# Editing a nanobody against a DUF488 domain protein

The target was a DUF488 domain-containing protein from the TACK group of archaea, and the binder was a nanobody of 117 residues.

Target sequence: MAQLFFEGEPDFFTIGYSGRSISNLISTLKNYGVTLVVDVRRFPTSKVEDFKRENLRLHLEENGIKYLWLGDKLGGFRSGGYRKYVESEEFNEGISRLVELSKSEVVCILCLERKPKHCHRRFIAEALENMGFKVYHIV

Starting nanobody: EVQLVESGGGLVQPGGSLRLSCAASGGISSSAWMGWFRQAPGKEREFVAAIHWSAGDAAYADSVKGRFTISADNSKNTAYLQMNSLKPEDTAVYYCAKDDPDGPPDWGQGTLVTVSS

Predicted starting complex, target first:
Amino acid sequence: MAQLFFEGEPDFFTIGYSGRSISNLISTLKNYGVTLVVDVRRFPTSKVEDFKRENLRLHLEENGIKYLWLGDKLGGFRSGGYRKYVESEEFNEGISRLVELSKSEVVCILCLERKPKHCHRRFIAEALENMGFKVYHIV
Amino acid sequence: EVQLVESGGGLVQPGGSLRLSCAASGGISSSAWMGWFRQAPGKEREFVAAIHWSAGDAAYADSVKGRFTISADNSKNTAYLQMNSLKPEDTAVYYCAKDDPDGPPDWGQGTLVTVSS
């Protein structure tokens, strides 16, 4: 069920999985009512098996949370730097996709780093906030 | 400011191997990605491989999977790209890069790899 959004409620969540077990990640996402995880890792792999793209997807889906990888549009490590990349057509297409998904889902943006200041997701959050959306960083 | 110095490029026959090194002159953030891009003449610079500095997660372009291996030695501030089973289409200038969420990536000067019979 999409939660009734009040003025002041987040339109988007973000989360980093570093230092979390898969069970902790899932329980945390459920506590915030997340229905869709959008994985923005350019490289959706990990030495921790549970966080490899396919395993992460299966874990989430087994717990009623949808999964989508958008690292192709929103992933980091861009040759001109991510701050410049936010001006690109590709980035704006990714943002538009997030906005569309948020109309029917409680979206949480996922990457590795626990804190947003260490992760390109802070730029994604800034872009959404500049459009008037509220973003909450689950730390 | 971090300076990146590539080495290990050269001329090699198809099927051969080379190992590229990228030595960094300063501290590398635990949240940074280190990686390699390449640029053939008249082409755009394309992603090759990357490694997360602290976590060690590695990723590869489809064109090099199974042939190239990226690694890092944090104690030497150095990333490595082991290139095996080289093909003529791997011919390019290879650039080491350090991703920085706060600014433009640091780039090395490039090292030329030529794969020719």
């Amino acid at each position: 069920m999409a939660q009734l959004f009040f003025e002041g409620e987040p339109d988007f969540f973000t989360i980093g999985y570093s230092g979390r077990s898969i069970s902790n990640l899932i329980s945390t996402l459920k506590n915030y009512g997340v229905t869709l995880v959008v994985d923005v890792r350019r490289f959706p792999t990990s030495k921790v098996e549970d966080f490899k793209r396919e395993n992460l997807r299966l874990h989430l889906e087994e717990n009623g949370i949808k999964y989508l990888w958008l690292g192709d549009k929103l992933g980091g490590f861009r040759s001109g730097g991510y701050r410049k990349y936010v001006e690109s057509e590709e980035f704006n297409e990714g943002i538009s996709r997030l906005v569309e998904l948020s109309k029917s889902e409680v979206v949480c943006i996922l990457c590795l780093e626990r804190k947003p200041k260490h992760c390109h997701r802070r730029f994604i959050a800034e872009a959404l906030e500049n459009m008037g959306f509220k973003v909450y960083h689950i730390v | 400011e971090v300076q990146l110095v590539e080495s290990g490029g050269g001329l090699v026959q198809p099927g051969g191997s080379l190992r590229l090194s990228c030595a960094a002159s300063g501290g590398i953030s635990s949240s940074a990605w280190m990686g390699w891009f390449r640029q053939a003449p008249g082409k755009e610079r394309e992603f090759v491989a990357a490694i997360h500095w602290s976590a060690g997660d590695a990723a590869y372009a489809d064109s090099v999977k199974g042939r190239f291996t990226i690694s890092a030695d944090n104690s030497k501030n150095t990333a490595y790209l082991q290139m095996n089973s080289l093909k003529p289409e791997d011919t390019a200038v290879y650039y080491c890069a350090k991703d920085d969420p706060d600014g433009p990536p640091d780039w090395g000067q490039g090292t030329l790899v030529t794969v020719s019979s």

The site consisted mainly of target loops. Phe43 and Phe77 formed an aromatic patch, covered by the binder's Trp33, Phe47 and Ala50. The nanobody's CDR2 loop lay against target residues 45–47, Leu112 and Glu113, while CDR3 reached Phe77, Ser79 and the helical Arg122. Numbering is sequential along each chain and follows no antibody scheme.

Every structure, and every gain, loss or tie described here, was estimated by computation rather than measured. Each design was built on the best so far, called the baseline.

## D102Y and P105W

In the binder's CDR3, Asp102 formed a salt bridge with target Arg122, and Pro105 rested on Ser79. With both replaced, predicted binding was far stronger, and this design became the baseline. Tyr102 packed against target Lys117 and His118 and hydrogen-bonded to both, while Trp105 spread across the loop from Phe77 to Gly80. The added aromatic surface probably outweighed the lost salt bridge, although neither edit could be credited alone.

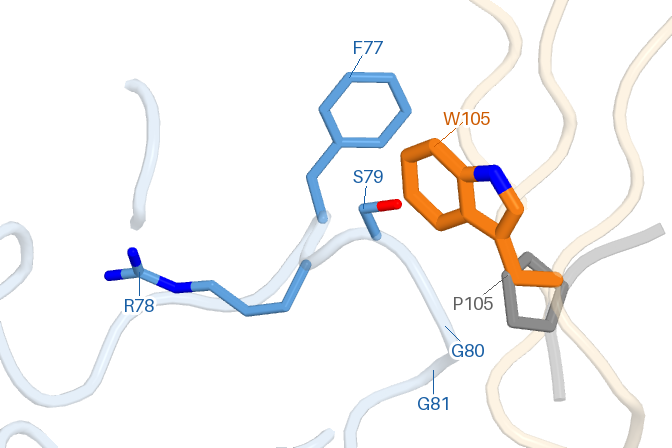
P105W beside target residues Phe77 to Gly81, with the old side chain in gray, the new one in orange and the target in blue. Dashes in these pictures mark polar contacts in a single prediction; the description keeps to bonds found in a majority of the models.

## D99F

Asp99 of CDR3 lay against target Phe77 and hydrogen-bonded to its backbone. The phenylalanine design ranked far worse and could not be placed reliably on the target. A ring cannot supply that hydrogen bond, and it may also have been too bulky.

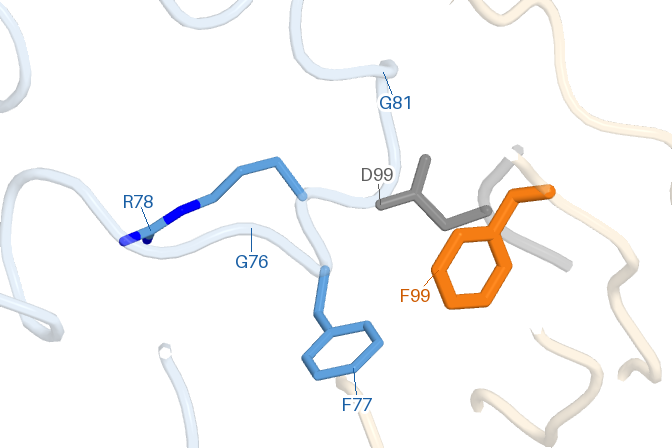
D99F with target Gly76, Phe77, Arg78 and Gly81.

## G35H and A58S

Binder Gly35 in CDR1 only grazed target Phe77, as Ala58 in CDR2 did Thr45. The pair was predicted to bind far worse, with no dependable binding arrangement. Histidine may have crowded the space around Phe77, but the edits were not separated.

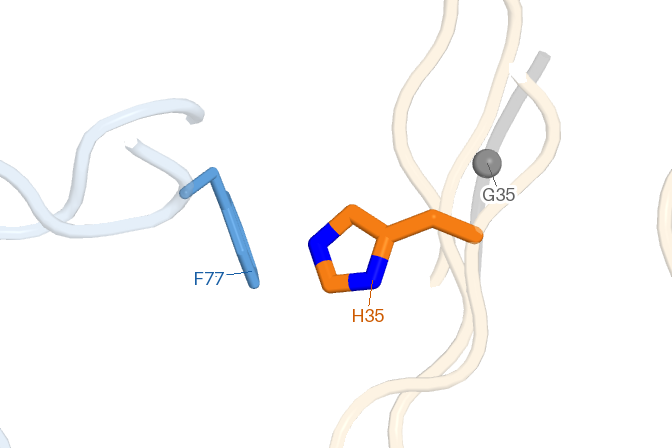
G35H next to target Phe77.

## A55W and W105T

Ala55 in CDR2 brushed target Lys47 and Leu112, and binder Trp105 covered residues 77–80. Predicted binding became much weaker. Trp55 gained packing on target Lys47, Val48 and Leu112, but binder His52 lost its hydrogen bond to Glu113. Thr105 bonded to the backbone of Arg78 and Gly81 without reproducing the tryptophan's packing. Either loss could have mattered.

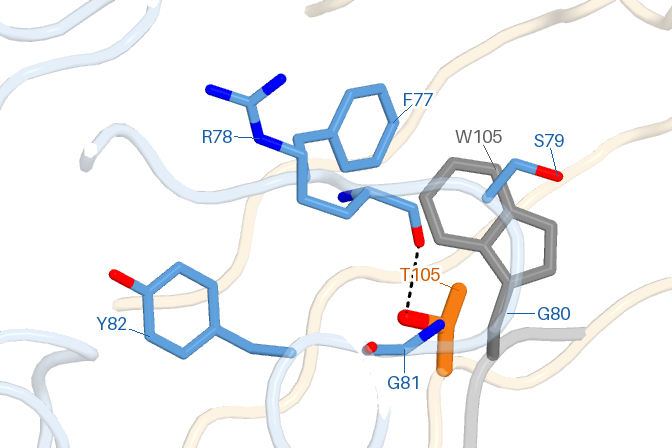
W105T against target residues Phe77 to Tyr82.

## S31H and G56W

Ser31 in CDR1 packed on target His118 and bonded to its backbone, while Gly56 in CDR2 scarcely reached Lys47. The design ranked about level with the baseline, which was retained. His31 exchanged the hydrogen bond for packing on Glu113 as well as His118. Trp56 remained marginal to the interface, so its bulk apparently added little.

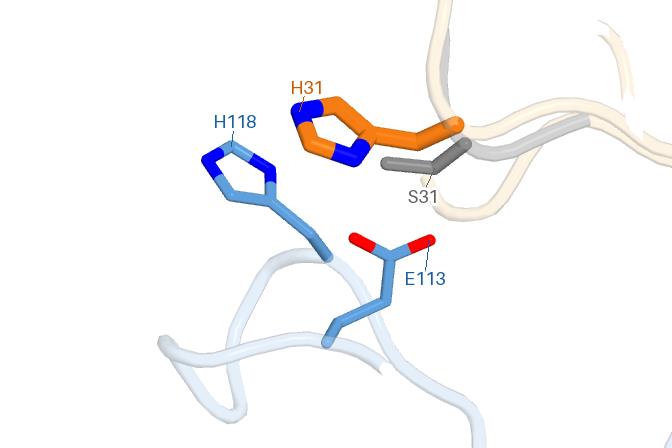
S31H near target Glu113 and His118.

## M34R and A50F

Met34 in CDR1 hardly met target Phe77, whereas Ala50 in CDR2 touched both Phe43 and Phe77. This design ranked far worse, and the nanobody shifted on the target. Arg34 made no lasting contact, Phe50 and binder Trp33 lost Phe43, and binder Asp99 lost its hydrogen bond. The larger ring may have displaced the aromatic patch, or arginine may have disturbed a position that normally faces the nanobody core.

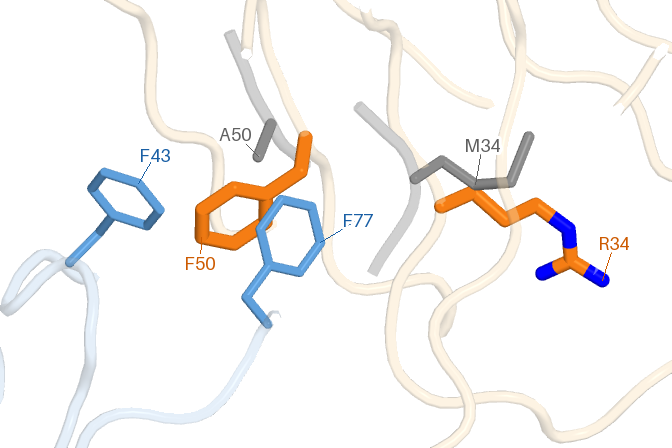
A50F and M34R with target Phe43 and Phe77.

## P101L

Pro101 in CDR3 packed on target His118, and its backbone bonded to Arg122. Leucine made predicted binding stronger and was carried forward. Leu101 formed a backbone-to-backbone hydrogen bond with target Tyr82 and packed on Tyr82, Cys119, His120 and Phe123. Binder Tyr102 moved from His118 to Arg122 and Phe123, and Pro104 settled on Gly80. Removing proline, which restricts the backbone and lacks an amide hydrogen, probably allowed the loop to reseat.

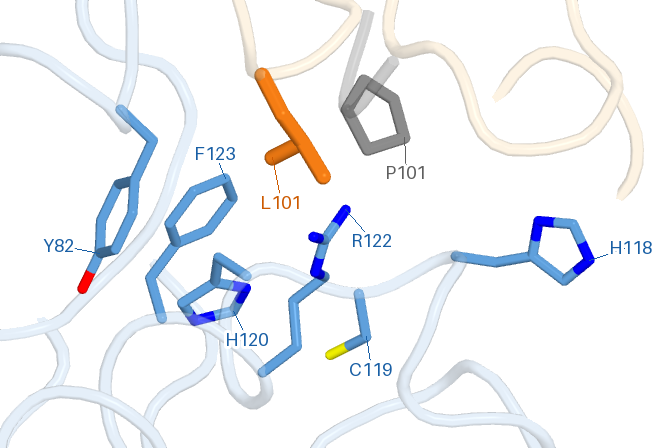
P101L among target Tyr82, His118, Cys119, His120, Arg122 and Phe123.

## S31P

Binder Ser31 now lay against target Glu113 and His118. With proline there, the design was predicted to bind worse. Pro31 had no persistent target contact, and binder Leu101 lost its packing on Tyr82 and Phe123. A stiffer CDR1 may have unsettled the neighbouring CDR3.

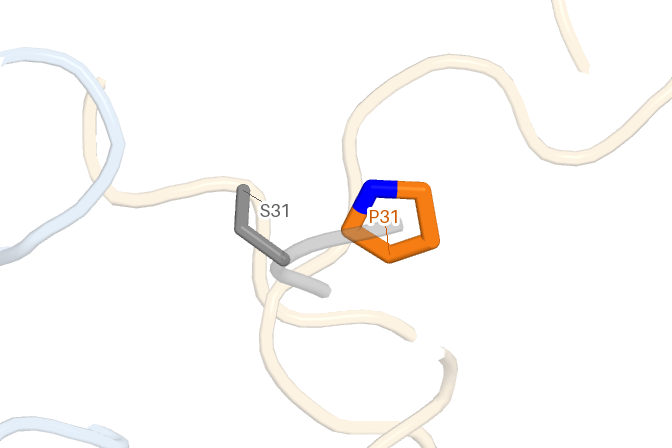
S31P, with the old binder overlaid on the new pose and no target residue near enough to draw.

## D57F and L101V

Asp57 in CDR2 touched target Ser46 and bonded to the Lys47 backbone, while binder Leu101 sat among Tyr82, Cys119, His120 and Phe123. The combined edits ranked far worse. Phe57 packed on Ser46, Lys47 and Leu112 but lost the hydrogen bond, a plausible cost beside a polar loop. Val101 kept the Tyr82 backbone bond and packed only on His120. This design alone could not apportion the loss.

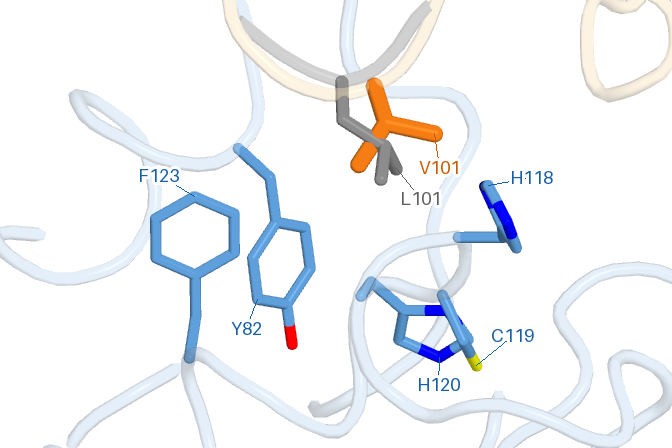
L101V with target Tyr82, His118, Cys119, His120 and Phe123.

## A55W and G56A

In CDR2, Ala55 and Gly56 lightly touched target Lys47, and Ala55 also skimmed Leu112. Predicted binding was far weaker after these edits. Trp55 packed on Ser46 and Lys47, Ala56 made no stable contact, and binder His52 lost both Leu112 and Glu113. Both designs containing Trp55 broke the His52–Glu113 bond, suggesting that bulk at this loop tip displaced an existing interaction.

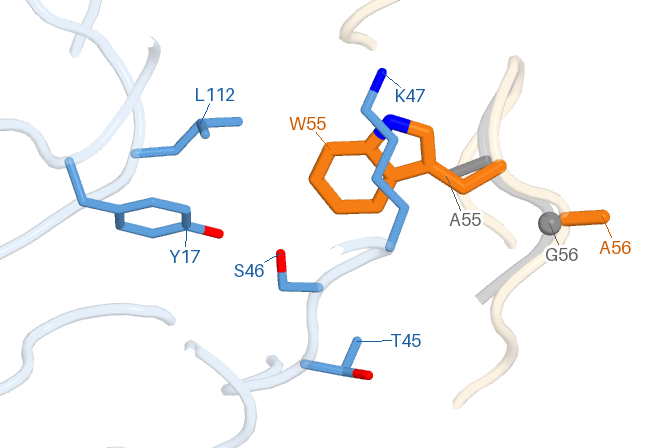
A55W and G56A near target Tyr17, Thr45, Ser46, Lys47 and Leu112, with the old binder overlaid on the new pose.

## S31H and D57N

Binder Ser31 contacted target Glu113 and His118, and Asp57 held Ser46 and the Lys47 backbone. The design ranked better, and both edits entered the baseline. His31 packed on His118. Asn57 preserved the aspartate's contacts, packed on Thr45 and added a hydrogen bond to target Tyr17. Its neutral amide, able both to donate and to accept hydrogen bonds, was the likelier source of the gain, since S31H had appeared earlier in a neutral pair. Neither edit was tested alone, however.

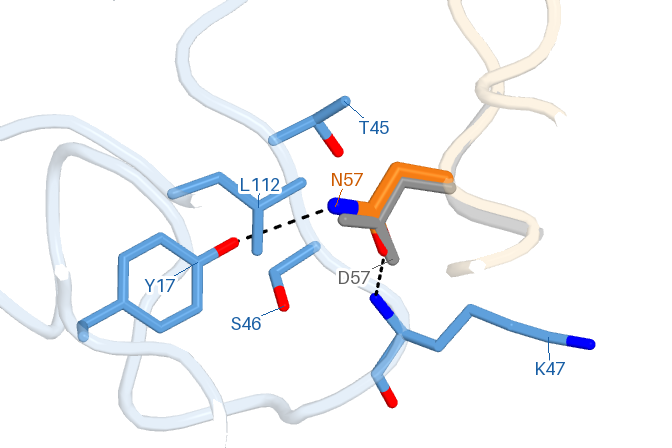
D57N with target Tyr17, Thr45, Ser46, Lys47 and Leu112.

## N57T and W105Y

Binder Asn57 linked target Tyr17 to residues 45–47, and Trp105 packed on residues 77–79 while hydrogen-bonding to their backbone. Replacing both left predicted binding much weaker. Thr57 retained only Thr45. Tyr105 still covered the loop but without the hydrogen bonds, and binder Leu101 lost its bond to Tyr82. Preserving polar or aromatic character was apparently insufficient without the same geometry.

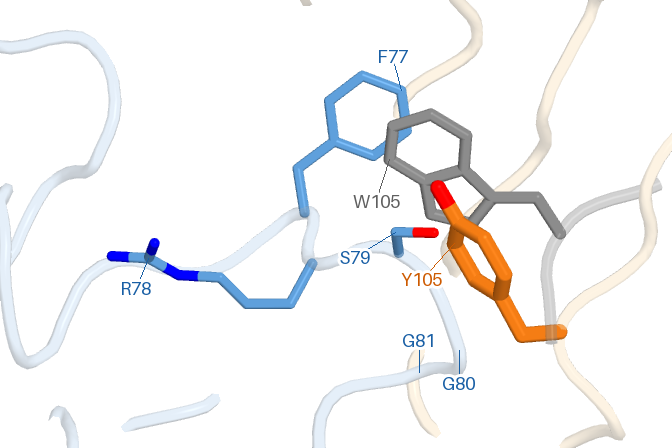
W105Y along target residues Phe77 to Gly81.

## W33Y and G103V

Trp33 in CDR1 covered target Phe43 and Phe77, and Gly103 in CDR3 made a backbone bond with Gly81. The resulting design ranked far worse. Tyr33 kept both phenylalanines, but Val103 lost steady contact, and the binder's bonds to target Tyr82 and Tyr17 disappeared. CDR3 may have needed glycine's flexibility, although the smaller ring at 33 could also have contributed.

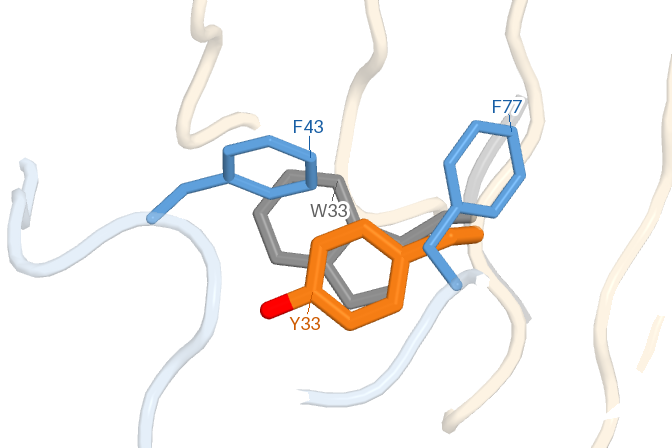
W33Y against target Phe43 and Phe77.

## L101V

Binder Leu101, bonded to the target's Tyr82 backbone and packed on Tyr82, Cys119, His120 and Phe123, was now shortened alone. Predicted binding was essentially unchanged, and leucine stayed. Val101 packed only on His120 but kept the backbone bond, and binder Tyr102 traded its bond to Arg122 for one to Tyr82. Backbone pairing therefore seemed more important than side-chain reach. In hindsight, D57F probably explained the earlier loss with Val101, though on a different baseline.

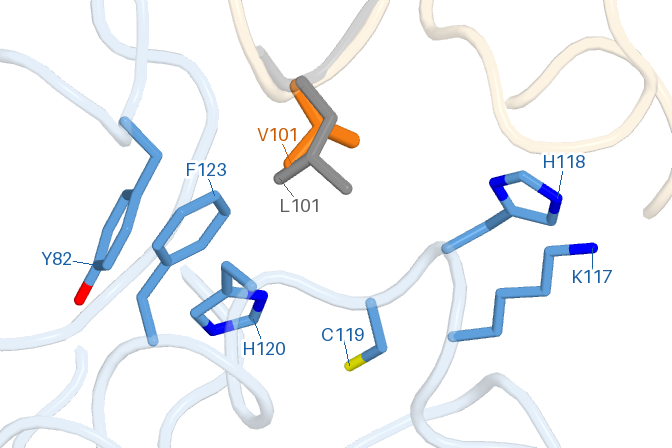
L101V beside target Tyr82, Lys117, His118, Cys119, His120 and Phe123.

## L101P

This edit returned binder Leu101, the partner of target Tyr82, to proline. The design was predicted to bind worse. The Tyr82 bond vanished, Pro101 went back to His118 and Arg122, and binder Tyr102 returned to His118. The reversal supported the inference that leucine and valine both permitted a backbone pairing that proline prevented.

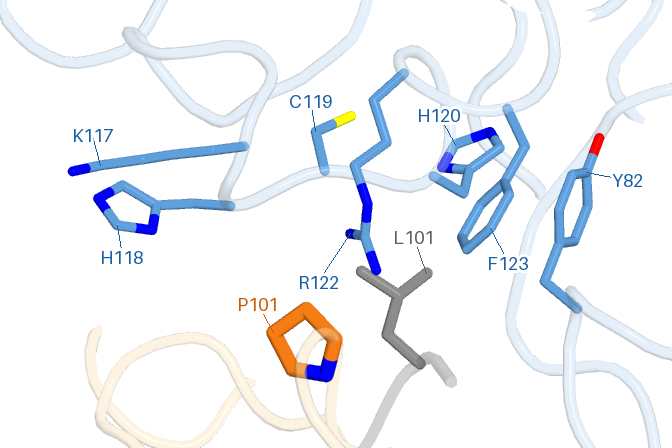
L101P with target Tyr82, Lys117 to His120, Arg122 and Phe123.

## A50D and Y102N

Binder Ala50 touched target Phe43 and Phe77. Tyr102 packed on Arg83 and Phe123 and hydrogen-bonded to Arg83, Lys117 and Arg122. The design ranked far worse, and its position on the target was uncertain. Burying a charge against the phenylalanines or removing the tyrosine ring could each have been responsible.

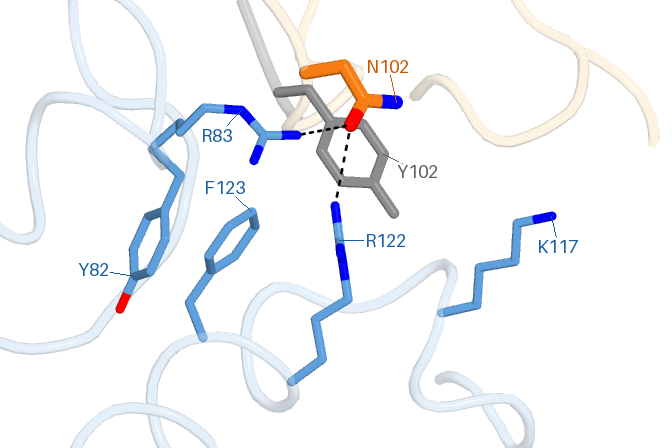
Y102N among target Tyr82, Arg83, Lys117, Arg122 and Phe123.

## W33Q and G103L

Binder Trp33 spanned both target phenylalanines, and Gly103 paired with the Gly81 backbone. With these edits, predicted binding was far weaker. Gln33 kept Phe77 but lost Phe43, while Leu103 only skirted Gly80 and Gly81. Reduced aromatic cover and a broken backbone bond probably both mattered, but their effects were not separated.

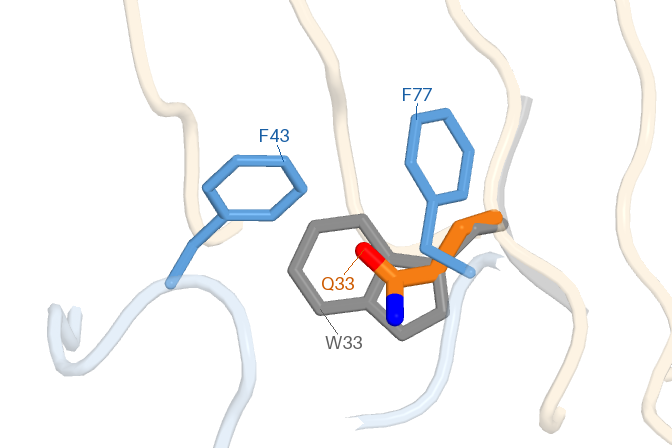
W33Q near target Phe43 and Phe77.

## What the target favoured

The best design carried S31H, D57N, P101L, D102Y and P105W. It ranked far better than the starting nanobody, and its interface was predicted with confidence.

Final nanobody: EVQLVESGGGLVQPGGSLRLSCAASGGISSHAWMGWFRQAPGKEREFVAAIHWSAGNAAYADSVKGRFTISADNSKNTAYLQMNSLKPEDTAVYYCAKDDLYGPWDWGQGTLVTVSS

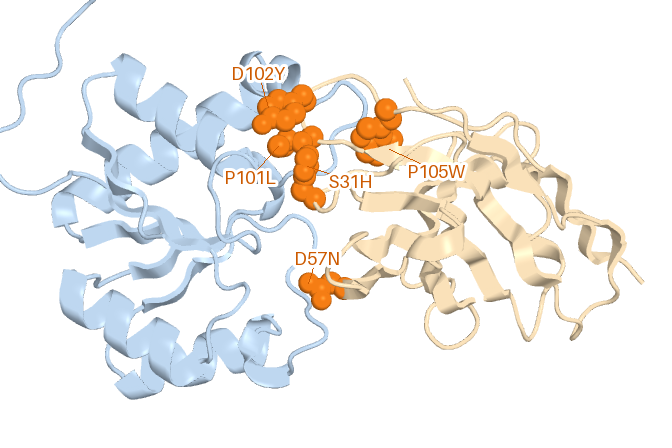
The final complex, with the target in pale blue, the binder in pale orange and side chains differing from the start as orange spheres.

The predictions favoured covering target Phe43 and Phe77 with the binder's aromatic Trp33, Phe37 and Phe47, keeping Ala50 and Gly35 small, and retaining Asp99 for the Phe77 backbone. Along target residues 77–83, they favoured a CDR3 able to pair backbone to backbone: leucine or valine at 101, tyrosine at 102, glycine at 103 and tryptophan at 105. In CDR2, they favoured asparagine at 57, reaching target Tyr17 and Lys47, and an undisturbed His52 against Glu113.

The clearest edits to avoid, each predicted to weaken binding on its own, were phenylalanine at binder position 99 and proline at 31 or 101. Paired edits also argued against bulk at 35, 50, 55, 57 or 103, charge at 34 or 50, and smaller residues at 33, 102 or 105. Across these predictions, extra packing did not compensate when the binder's established hydrogen bonds to Lys47, Tyr82 or Glu113 were lost.